Target, a MoaF-like domain-containing protein from Actinomycetes: MTGNGFAPPPQNDKIGGPSTTELAGTVIEYTYSTGNRYRMEFDPQTLTFHLLEGSAPPHTVTLPYRARLIRCELYLVTWIVKPGIHVTLLVDLAERLVHVSAMMPPNQWEFFDLGHISVVQLPEESHL
Starting design, an antibody Fv with a heavy and a light variable domain: VH: QVQLVQSGAEVKKPGSSVKVSCKASGGTLSDSFISWVRQAPGQGLEWMGGIIVELGATNYAQKFQGRVTITADESTSTAYMELSSLRSEDTAVYYCARALSNLEFYMKWFDVWGQGTLVTVSS VL: AIRMTQSPSSVSASVGDRVTITCRASQGINSAVAWYQQKPGRAPKLLISTASILQSGVPSRFSGGGSGRGFTLTISSLQLEDFATYYCQQYFRIPLTFGQGTKVEIK

Here is the predicted structure of the unmutated complex.
């Protein structure tokens, strides 16, 4: 992960927990209120999102990300799509929700939404 | 601030093809989902298809699948729509229209439109 | 494809009148609706995005509402420059689709 554009946060295990790669191997599918449905796949250093259905042609993007474990099954995830487009996603596996905030140039358009997770696939599926 | 300028009117015979250009000025197409929308005389607006310029990814309305090709050239900031096997029913004004696009979040309302290109198909 | 059905097809009105145009989707589309104004011989102009968000430079007499399947465009006090054809458009799913249009004419 690069820290280009911010200073690295202090590492303090008492506040907010450390950075994590625990999502690696996780796959989730979710739909925003805009109607766009995504599959997101986590690797240790990158995530890959696939637009499966929506208002644009299906496509796939792979990007570096950072994550923090907030509490059991609750992750704060961030990535930069491209300069000026920063996404923050709260992944709540327990409640099967994602919460997104993104700011996008040139108008500082905010995308602020809630998605229901329709598919969760963990690295070791319990029925295998 | 971004303007879309289209190529001029065309008169075509049935069975031929037409290629309409759409050039961006005052900005770039690289952040755009460019769509083509036509309007036959006295009729409403009909979406033909679109392209995510940065990815080259396209989708076409079923009615035009197999007859329409949409392309973009980022180096010239120009999108193109080619419609083949023209019929008299294809006589219309053809608009290009822009929606902002960013690989992940798509605002699919069209905030900038070209001036339109009249294509007349007559025998 | 998601059908967008506008009503009325036309309306005759006078300057100062309140005009309401409705648009219904063939399925739920949340708030993924835009509204356009088109004058004869001109390209459409975006008025409203996200069912209700007024675009920069659009007069405040225009407003939009609704969610799910039913949407409205309202002109609170019609002005001379508002005589035009109005279109709704869904952007919930490709293929993107427009309503058939509503012509607002001078009475």
């Amino acid at each position: 992960m690069t820290g280009n554009g911010f200073a690295p946060p202090p590492q303090n295990d008492k506040i907010g927990g450390p950075s994590t790669t625990e999502l690696a191997g996780t796959v989730i599918e979710y739909t925003y209120s805009t109607g766009n449905r995504y599959r997101m796949e986590f690797d240790p250093q990158t995530l890959t999102f696939h637009l499966l259905e929506g208002s644009a042609p299906p496509h796939t993007v792979t990007l570096p990300y950072r994550a923090r474990l907030i509490r059991c099954e609750l992750y704060l995830v961030t990535w930069i799509v491209k300069p000026g487009i920063h996404v923050t996603l709260l992944v709540d596996l327990a409640e099967r929700l994602v919460h997104v905030s993104a700011m996008m140039p040139p108008n500082q358009w905010e995308f602020f939404d809630l998605g229901h997770i329709s598919v969760v696939q963990l690295p070791e599926e319990s029925h295998l | 601030q971004v303007q879309l300028v289209q190529s001029g009117a065309e008169v075509k015979k049935p069975g031929s093809s037409v290629k309409v250009s759409c050039k961006a000025s005052g900005g770039t197409l690289s952040d755009s989902f460019i769509s083509w929308v036509r309007q036959a005389p006295g009729q409403g607006l009909e979406w033909m298809g679109g392209i995510i310029v940065e990815l080259g990814a396209t989708n076409y309305a079923q009615k035009f699948q197999g007859r329409v090709t949409i392309t973009a050239d980022e180096s010239t900031s120009t999108a193109y729509m080619e419609l083949s096997s023209l019929r008299s029913e294809d006589t219309a004004v053809y608009y290009c229209a822009r929606a902002l696009s960013n690989l992940e979040f798509y605002m699919k309302w069209f905030d900038v439109w070209g001036q339109g290109t009249l294509v007349t198909v007559s025998s | 494809a998601i059908r967008m059905t506008q009503s009325p097809s036309s309306v005759s009105a006078s300057v100062g009148d309140r005009v309401t145009i409705t648009c219904r989707a063939s399925q739920g589309i949340n708030s993924a609706v835009a509204w356009y104004q088109q004058k004869p011989g001109r390209a459409p102009k975006l008025l409203i995005s996200t069912a209700s968000i007024l675009q920069s430079g659009v007069p405040s007499r225009f407003s939009g509402g609704g969610s799910g399947r039913g949407f409205t465009l309202t002109i609170s006090s019609l002005q001379l420059e508002d005589f035009a054809t109005y279109y709704c458009q869904q952007y919930f799913r490709i293929p993107l689709t427009f309503g058939q249009g509503t012509k607002v004419e001078i009475k």

Residues were numbered straight along each chain as shown, not by an antibody numbering scheme. Every structure here was modelled, and every verdict rests on predictions about the interface, not on affinities measured at the bench.

The site on the target was a greasy patch of strands edged by loops. Its strands offered F49, L51, V81, I85, V87, V100, A102, M104 and F111, with W79 and W109 adding broad aromatic surfaces. Around them lay the loop residues S33 and T34, the stretch from G54 to P58, and P106. Charge was scarce: E53 and K82 were the charged residues in the site, and H59 sat among the contacts as a polar ring.

In the starting model, the third heavy-chain loop (CDR-H3) did most of the work. Its F105 reached into the cluster of V87, V100, A102, M104 and F111, while L103, E104 and Y106 lined the neighboring strands. Heavy-chain CDR-H2 covered P57 and H59, and its E54 paired with K82. The light chain held the loops, with R93 forming a salt bridge to E53.

## Mutant 1: heavy-chain M107F

M107 sat late in heavy-chain CDR-H3, where its flexible, greasy side chain lay against the target's W109. The swap put an aromatic ring there. Against the starting design, this mutant was predicted to match it, so M107 stayed. In the model, F107 left W109 and rested on M104 and F111 instead, while heavy-chain Y106 picked up L51. Probably one hydrophobic side chain simply replaced another on a hydrophobic surface.

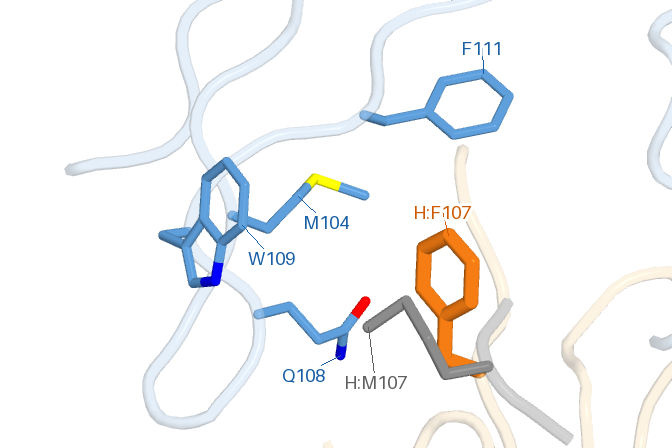
Heavy-chain M107F near the target's M104, Q108, W109 and F111, with the old side chain in gray, the new one in orange and the target's residues in blue. These views use one predicted model apiece and draw its polar contacts as dashes; the text follows the consensus of the predictions, so the two can differ.

## Mutant 2: heavy-chain K108Q

K108, the next residue along CDR-H3, lay against S55 in a target loop. The swap exchanged its positive charge for a neutral, polar side chain. Carrying K108Q, the binder was predicted to bind better than the best design so far, and the swap was kept. Q108 still touched S55, and heavy-chain Y106 gained contact with L51. No acidic partner had been modelled for the lysine, so shedding an unpaired charge may have helped.

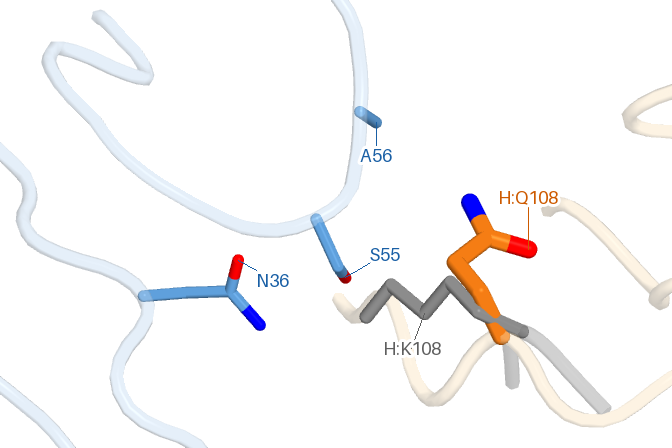
Heavy-chain K108Q beside the target's N36, S55 and A56.

## Mutant 3: heavy-chain M107F

The M107F swap was tried again, now alongside Q108. In this background M107 touched the target's T34 and F111. Think of the swap as neutral for predicted binding; M107 was retained. F107 kept both contacts and added M104 and W109. The longer contact list brought no predicted gain, a reminder that counting neighbors is not the same as judging an interface. Both side chains are hydrophobic, which is likely why either was tolerated.

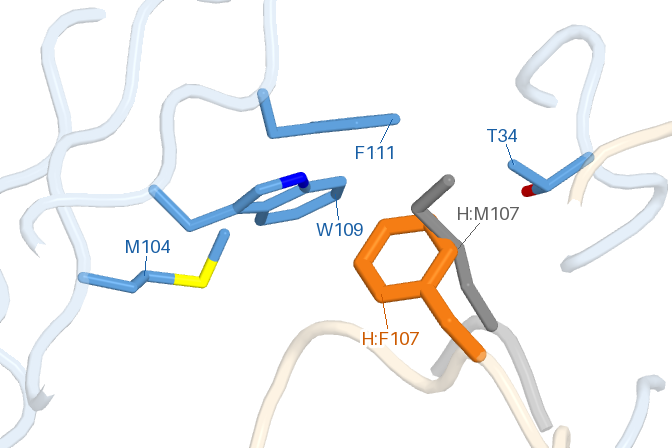
Heavy-chain M107F, modelled with Q108 present, near the target's T34, M104, W109 and F111.

## Mutant 4: light-chain N30S

N30, in light-chain CDR-L1, used its side chain to hydrogen-bond to the backbone of the target's S33. The swap installed serine, which is shorter but also polar. The mutant was predicted to be a comparable hit to the best design so far, and N30 stayed. S30 made the same kind of hydrogen bond to the same backbone. Preserving that polar contact probably explains the tie.

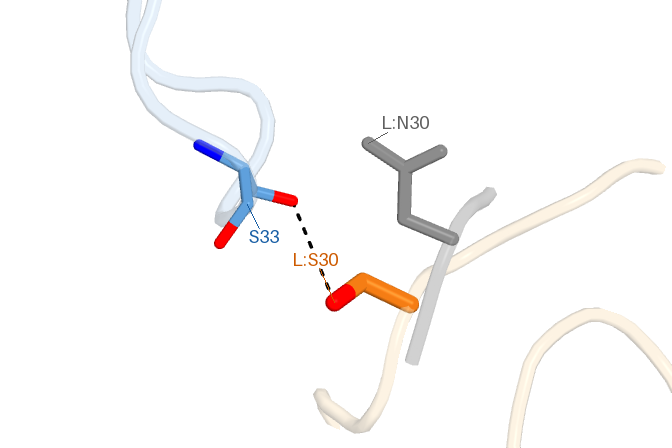
Light-chain N30S at the target's S33.

## Mutant 5: light-chain I94R

I94, in light-chain CDR-L3, shared a backbone-to-backbone hydrogen bond with G54 and rested its greasy side chain on S55 and A56. The swap brought in a long, positively charged arginine. Set against the best design so far, I94R was predicted to draw level, and it was not carried forward. R94 kept the backbone bond, and its side chain added hydrogen bonds to the backbones of L52, G54 and A56 while touching S55 and P58. Elsewhere, heavy-chain Y106 lost its backbone hydrogen bond to S55, and light-chain R93 lost its contact with G54. New polar contacts and lost ones may have roughly cancelled.

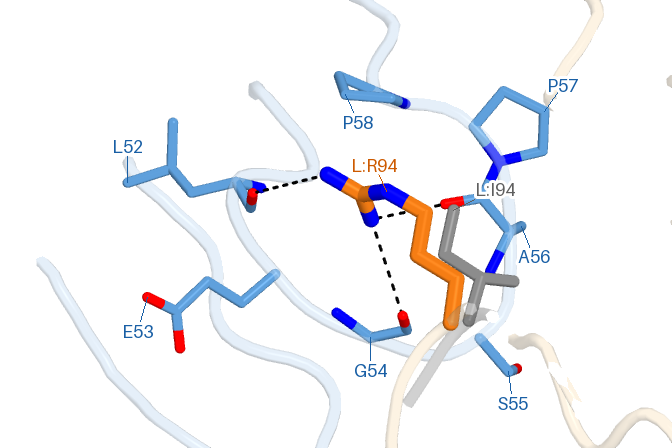
Light-chain I94R among the target's L52, E53, G54, S55, A56, P57 and P58.

## Mutant 6: heavy-chain Q108N

This mutant returned to position 108, where Q108 touched S55. Asparagine keeps the same polar group on a side chain one carbon shorter. Carrying Q108N, the binder was predicted to bind about as well as the best design so far, so Q108 remained. N108 hydrogen-bonded to the backbone of S55, but heavy-chain N102 lost its contact with M104. The two side chains are chemically close, which fits the even result.

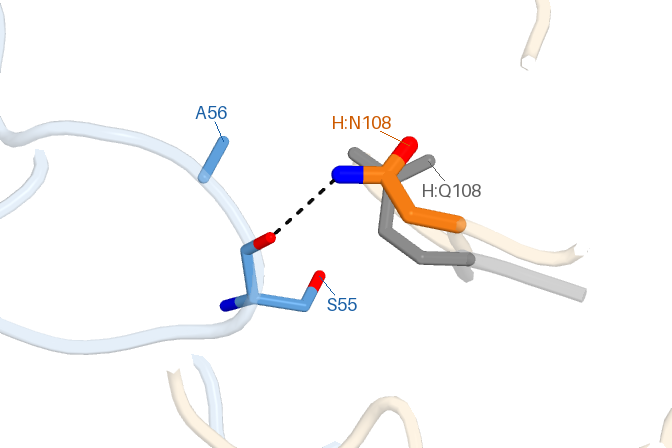
Heavy-chain Q108N beside the target's S55 and A56.

## Mutant 7: heavy-chain E104Q

E104 sat mid-loop in CDR-H3. Its backbone hydrogen-bonded to Y38, while its side chain lay on F49, W79 and V81 and hydrogen-bonded to W79. The swap removed the negative charge but kept the length and polarity. Think of it as an even trade in predicted binding; E104 stayed. Q104 reproduced all those contacts, though the neighboring L103 lost its backbone hydrogen bond to H59. With no positively charged partner modelled for E104, its charge was probably not doing much.

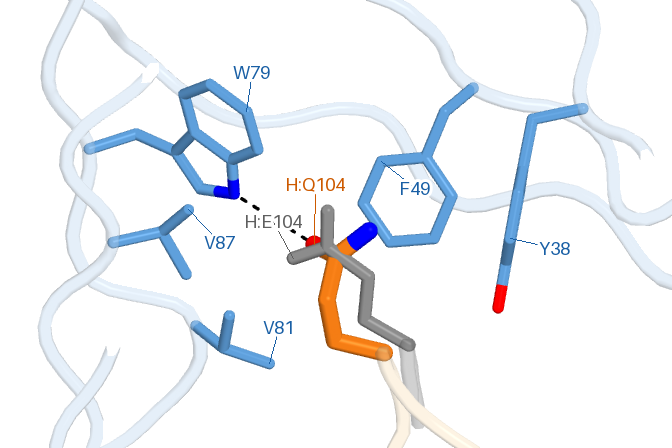
Heavy-chain E104Q among the target's Y38, F49, W79, V81 and V87.

## Mutant 8: heavy-chain L100I

L100, early in CDR-H3, rested on the target's P106 at the rim of the site. Isoleucine has the same size and greasiness, but branches closer to the backbone. The mutant was predicted to be about as strong a hit as the best design so far, and L100 was kept. I100 lost the P106 contact and came only marginally near P105. That so little changed suggests this edge contact contributed little.

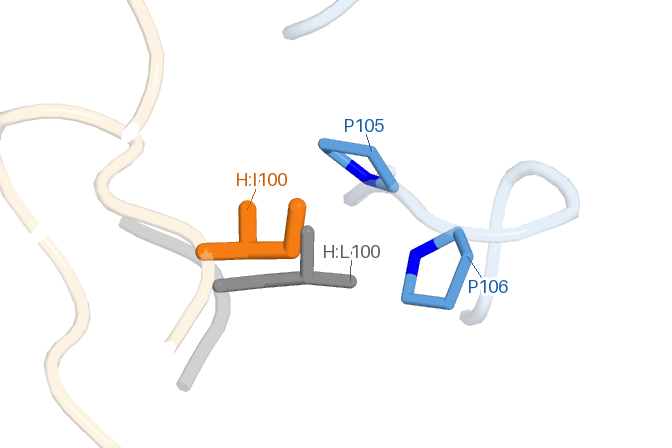
Heavy-chain L100I near the target's P105 and P106.

## Mutant 9: heavy-chain G50F

G50, at the start of heavy-chain CDR-H2, has no side chain and only grazed P57. The swap placed a large aromatic ring in that tight spot. Measured against the best design so far, G50F was predicted to fall short, and it was dropped. F50 did press on P57, but the neighbors shifted: heavy-chain F33 moved from P57 to A56, I52 lost H59, and N59 lost P57. The likely reason is crowding, with one new contact displacing several old ones.

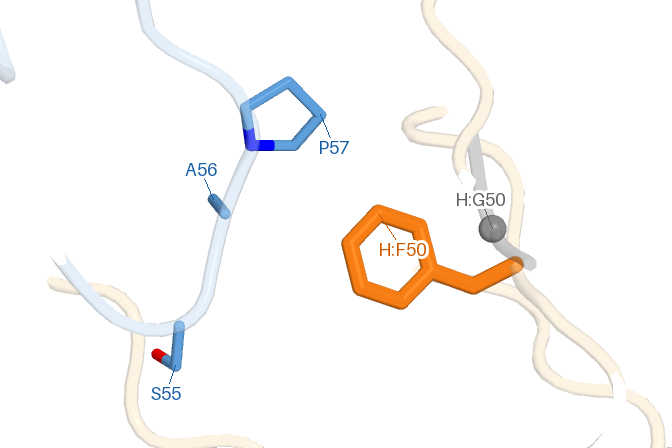
Heavy-chain G50F near the target's S55, A56 and P57.

## Mutant 10: heavy-chain I52R

I52, also in CDR-H2, laid a greasy side chain across P57 and H59. The swap replaced it with a long, positively charged one. Carrying I52R, the binder was predicted to bind far worse than the best design so far, and I52 was restored. R52 held no lasting contact with the target, and heavy-chain E104 lost its touch on V81. The probable cause is the exchange of a hydrophobic contact for a charge with no partner.

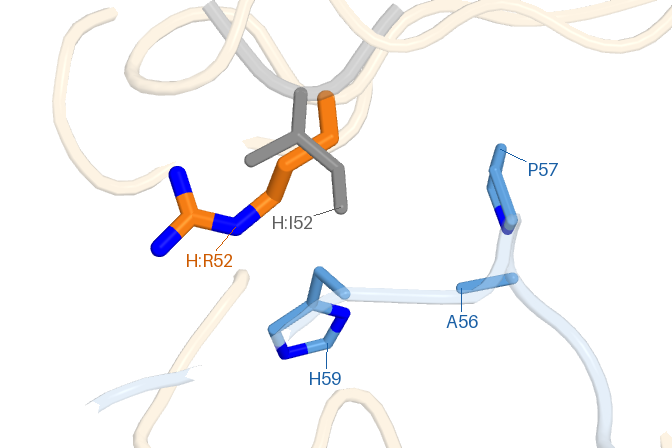
Heavy-chain I52R near the target's A56, P57 and H59.

## Mutant 11: heavy-chain T58V

T58, further along CDR-H2, made only glancing contact with P57. Valine is nearly the same size but lacks the hydroxyl group. Think of this swap as making no real difference to predicted binding; T58 stayed. V58 grazed P57 just as lightly. A residue with so little contact probably had little to lose or gain from a change of this size.

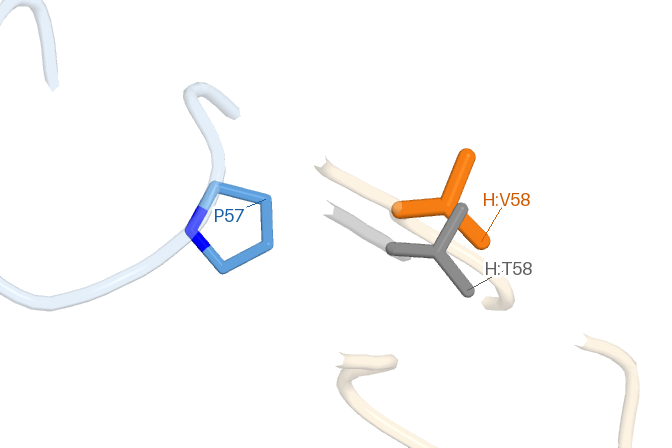
Heavy-chain T58V near the target's P57.

## Mutant 12: heavy-chain E104P

Position 104 came up again, this time with proline. E104 still had its backbone hydrogen bond to Y38, its contacts with F49, W79 and V81, and its hydrogen bond to W79. The mutant was predicted to be on a par with the best design so far, and E104 was kept. P104 held on to Y38 and F49 but lost both W79 interactions and V81, and L103 again lost its backbone hydrogen bond to H59. The contacts do not explain why so many losses carried no clear predicted penalty.

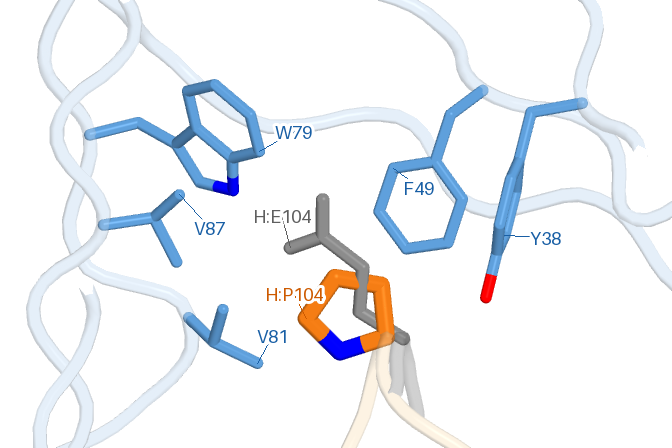
Heavy-chain E104P among the target's Y38, F49, W79, V81 and V87.

## Mutant 13: heavy-chain Q108P

Q108 was still resting on S55. Proline offers no side-chain hydrogen bonding and makes the backbone stiffer. Compared with the best design so far, Q108P was predicted to come out ahead, and it was carried forward. P108 touched S55 just as Q108 had, so the contacts do not account for the gain. A stiffer loop is one possible reason, though the model does not test it.

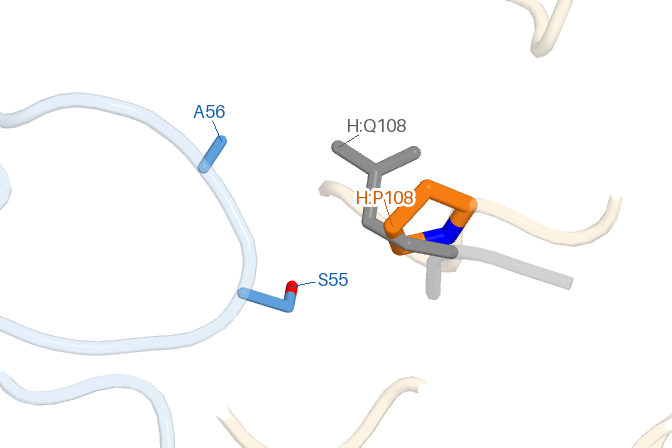
Heavy-chain Q108P beside the target's S55 and A56.

## Mutant 14: heavy-chain N102Q

N102, in CDR-H3, lay against M104. Glutamine extends the same polar group by one carbon. Carrying N102Q, the binder was predicted to bind on level terms with the best design so far, so N102 stayed. Q102 touched I85 as well as M104, and its side chain hydrogen-bonded to the backbone of P105. Heavy-chain E104, meanwhile, gained Y38 and lost V81. The extra reach probably added little in a contact that was already polar against greasy.

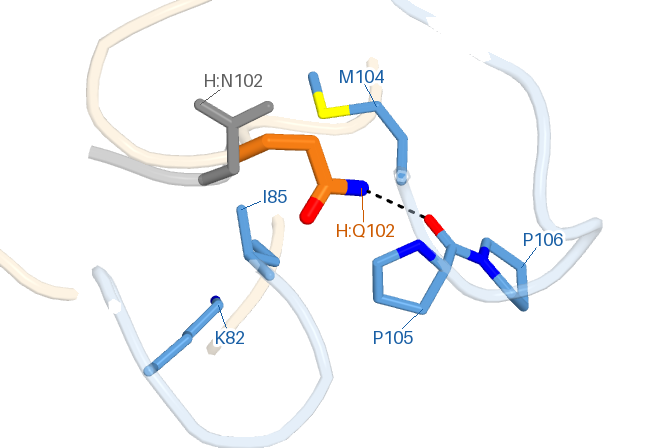
Heavy-chain N102Q among the target's K82, I85, M104, P105 and P106.

## Mutant 15: heavy-chain N102R

The same N102, still against M104, was now swapped for a longer, positively charged arginine. Think of it as another neutral change in predicted binding; N102 was retained. R102 kept the M104 contact, but L103 lost its backbone hydrogen bond to H59. No acidic partner appeared for the new charge, which may be why the added length bought nothing.

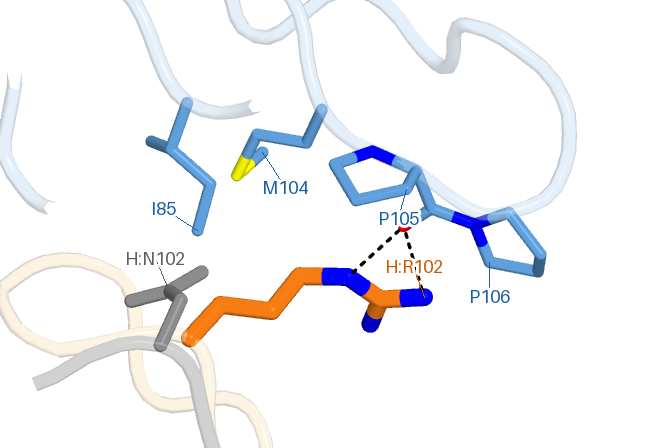
Heavy-chain N102R among the target's I85, M104, P105 and P106.

## Mutant 16: light-chain F92L

F92, in light-chain CDR-L3, set its ring against T34 and G35. Leucine is smaller and not aromatic, but still hydrophobic. The mutant was predicted to be a hit of similar strength to the best design so far, and F92 stayed. L92 touched the same two residues. On the heavy chain, E104 gained Y38, while Y106 lost its backbone hydrogen bond to N36 and its contact with L51. Hydrophobic character, more than a ring, seems to be what this spot needed.

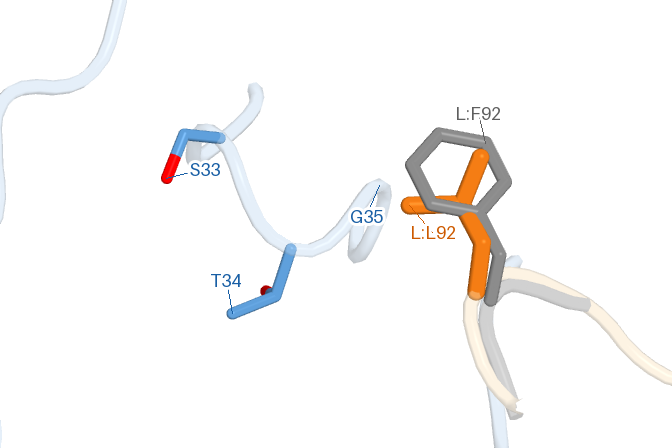
Light-chain F92L near the target's S33, T34 and G35.

## Mutant 17: heavy-chain A57W

A57, in CDR-H2, only grazed P57 and P58. The swap introduced the largest natural side chain. Ranked against the best design so far, A57W was predicted to be a weaker binder, and A57 was kept. W57 rested on H59, but heavy-chain E104 lost V81. That loss also occurred in the neutral N102Q mutant, so it is a poor explanation by itself; the sheer bulk of tryptophan in a close-fitting loop is a likelier one.

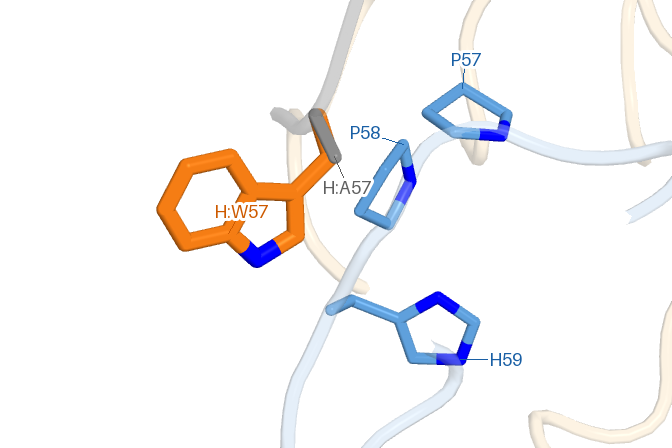
Heavy-chain A57W near the target's P57, P58 and H59.

## The final design

The best design overall was the one carrying P108, and it differed from the start only by heavy-chain K108P, reached by way of glutamine. It was predicted to be far better than the starting design, although confidence in its modelled interface was only moderate.

Final design: VH: QVQLVQSGAEVKKPGSSVKVSCKASGGTLSDSFISWVRQAPGQGLEWMGGIIVELGATNYAQKFQGRVTITADESTSTAYMELSSLRSEDTAVYYCARALSNLEFYMPWFDVWGQGTLVTVSS VL: AIRMTQSPSSVSASVGDRVTITCRASQGINSAVAWYQQKPGRAPKLLISTASILQSGVPSRFSGGGSGRGFTLTISSLQLEDFATYYCQQYFRIPLTFGQGTKVEIK

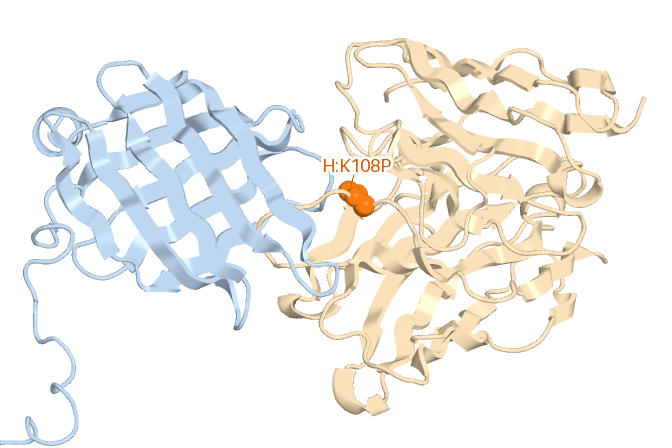
The whole final complex, with the target in pale blue, the binder in pale orange and the side chain that differs from the start as orange spheres.

## What this target wants from a binder

The predictions favored a greasy CDR-H3 laid over the strands, with CDR-H2 fitted closely against P57 and H59. Heavy-chain position 108, facing S55, mattered most among the gains: lysine ranked lowest, glutamine and asparagine were level, and proline came out ahead. A neutral residue is favored there, proline above all.

Heavy-chain position 52 called for a hydrophobic side chain, and arginine was the costliest swap. Positions 50 and 57 favored staying small, since phenylalanine and tryptophan there were both predicted to weaken binding.

Other positions were forgiving. Methionine or phenylalanine served at heavy-chain 107, and phenylalanine or leucine at light-chain 92. Light-chain 30 accepted asparagine or serine, both able to hydrogen-bond to the backbone of S33. Heavy-chain 104 tolerated even proline, and 102 tolerated arginine, so an added charge was not always harmful.

Heavy-chain F105, Y106 and E54 and light-chain R93 made prominent modelled contacts but were never changed. Keeping them is sensible, but their importance is untested. What to avoid is clearer: bulk forced into CDR-H2, and a charge put in place of a greasy contact at position 52.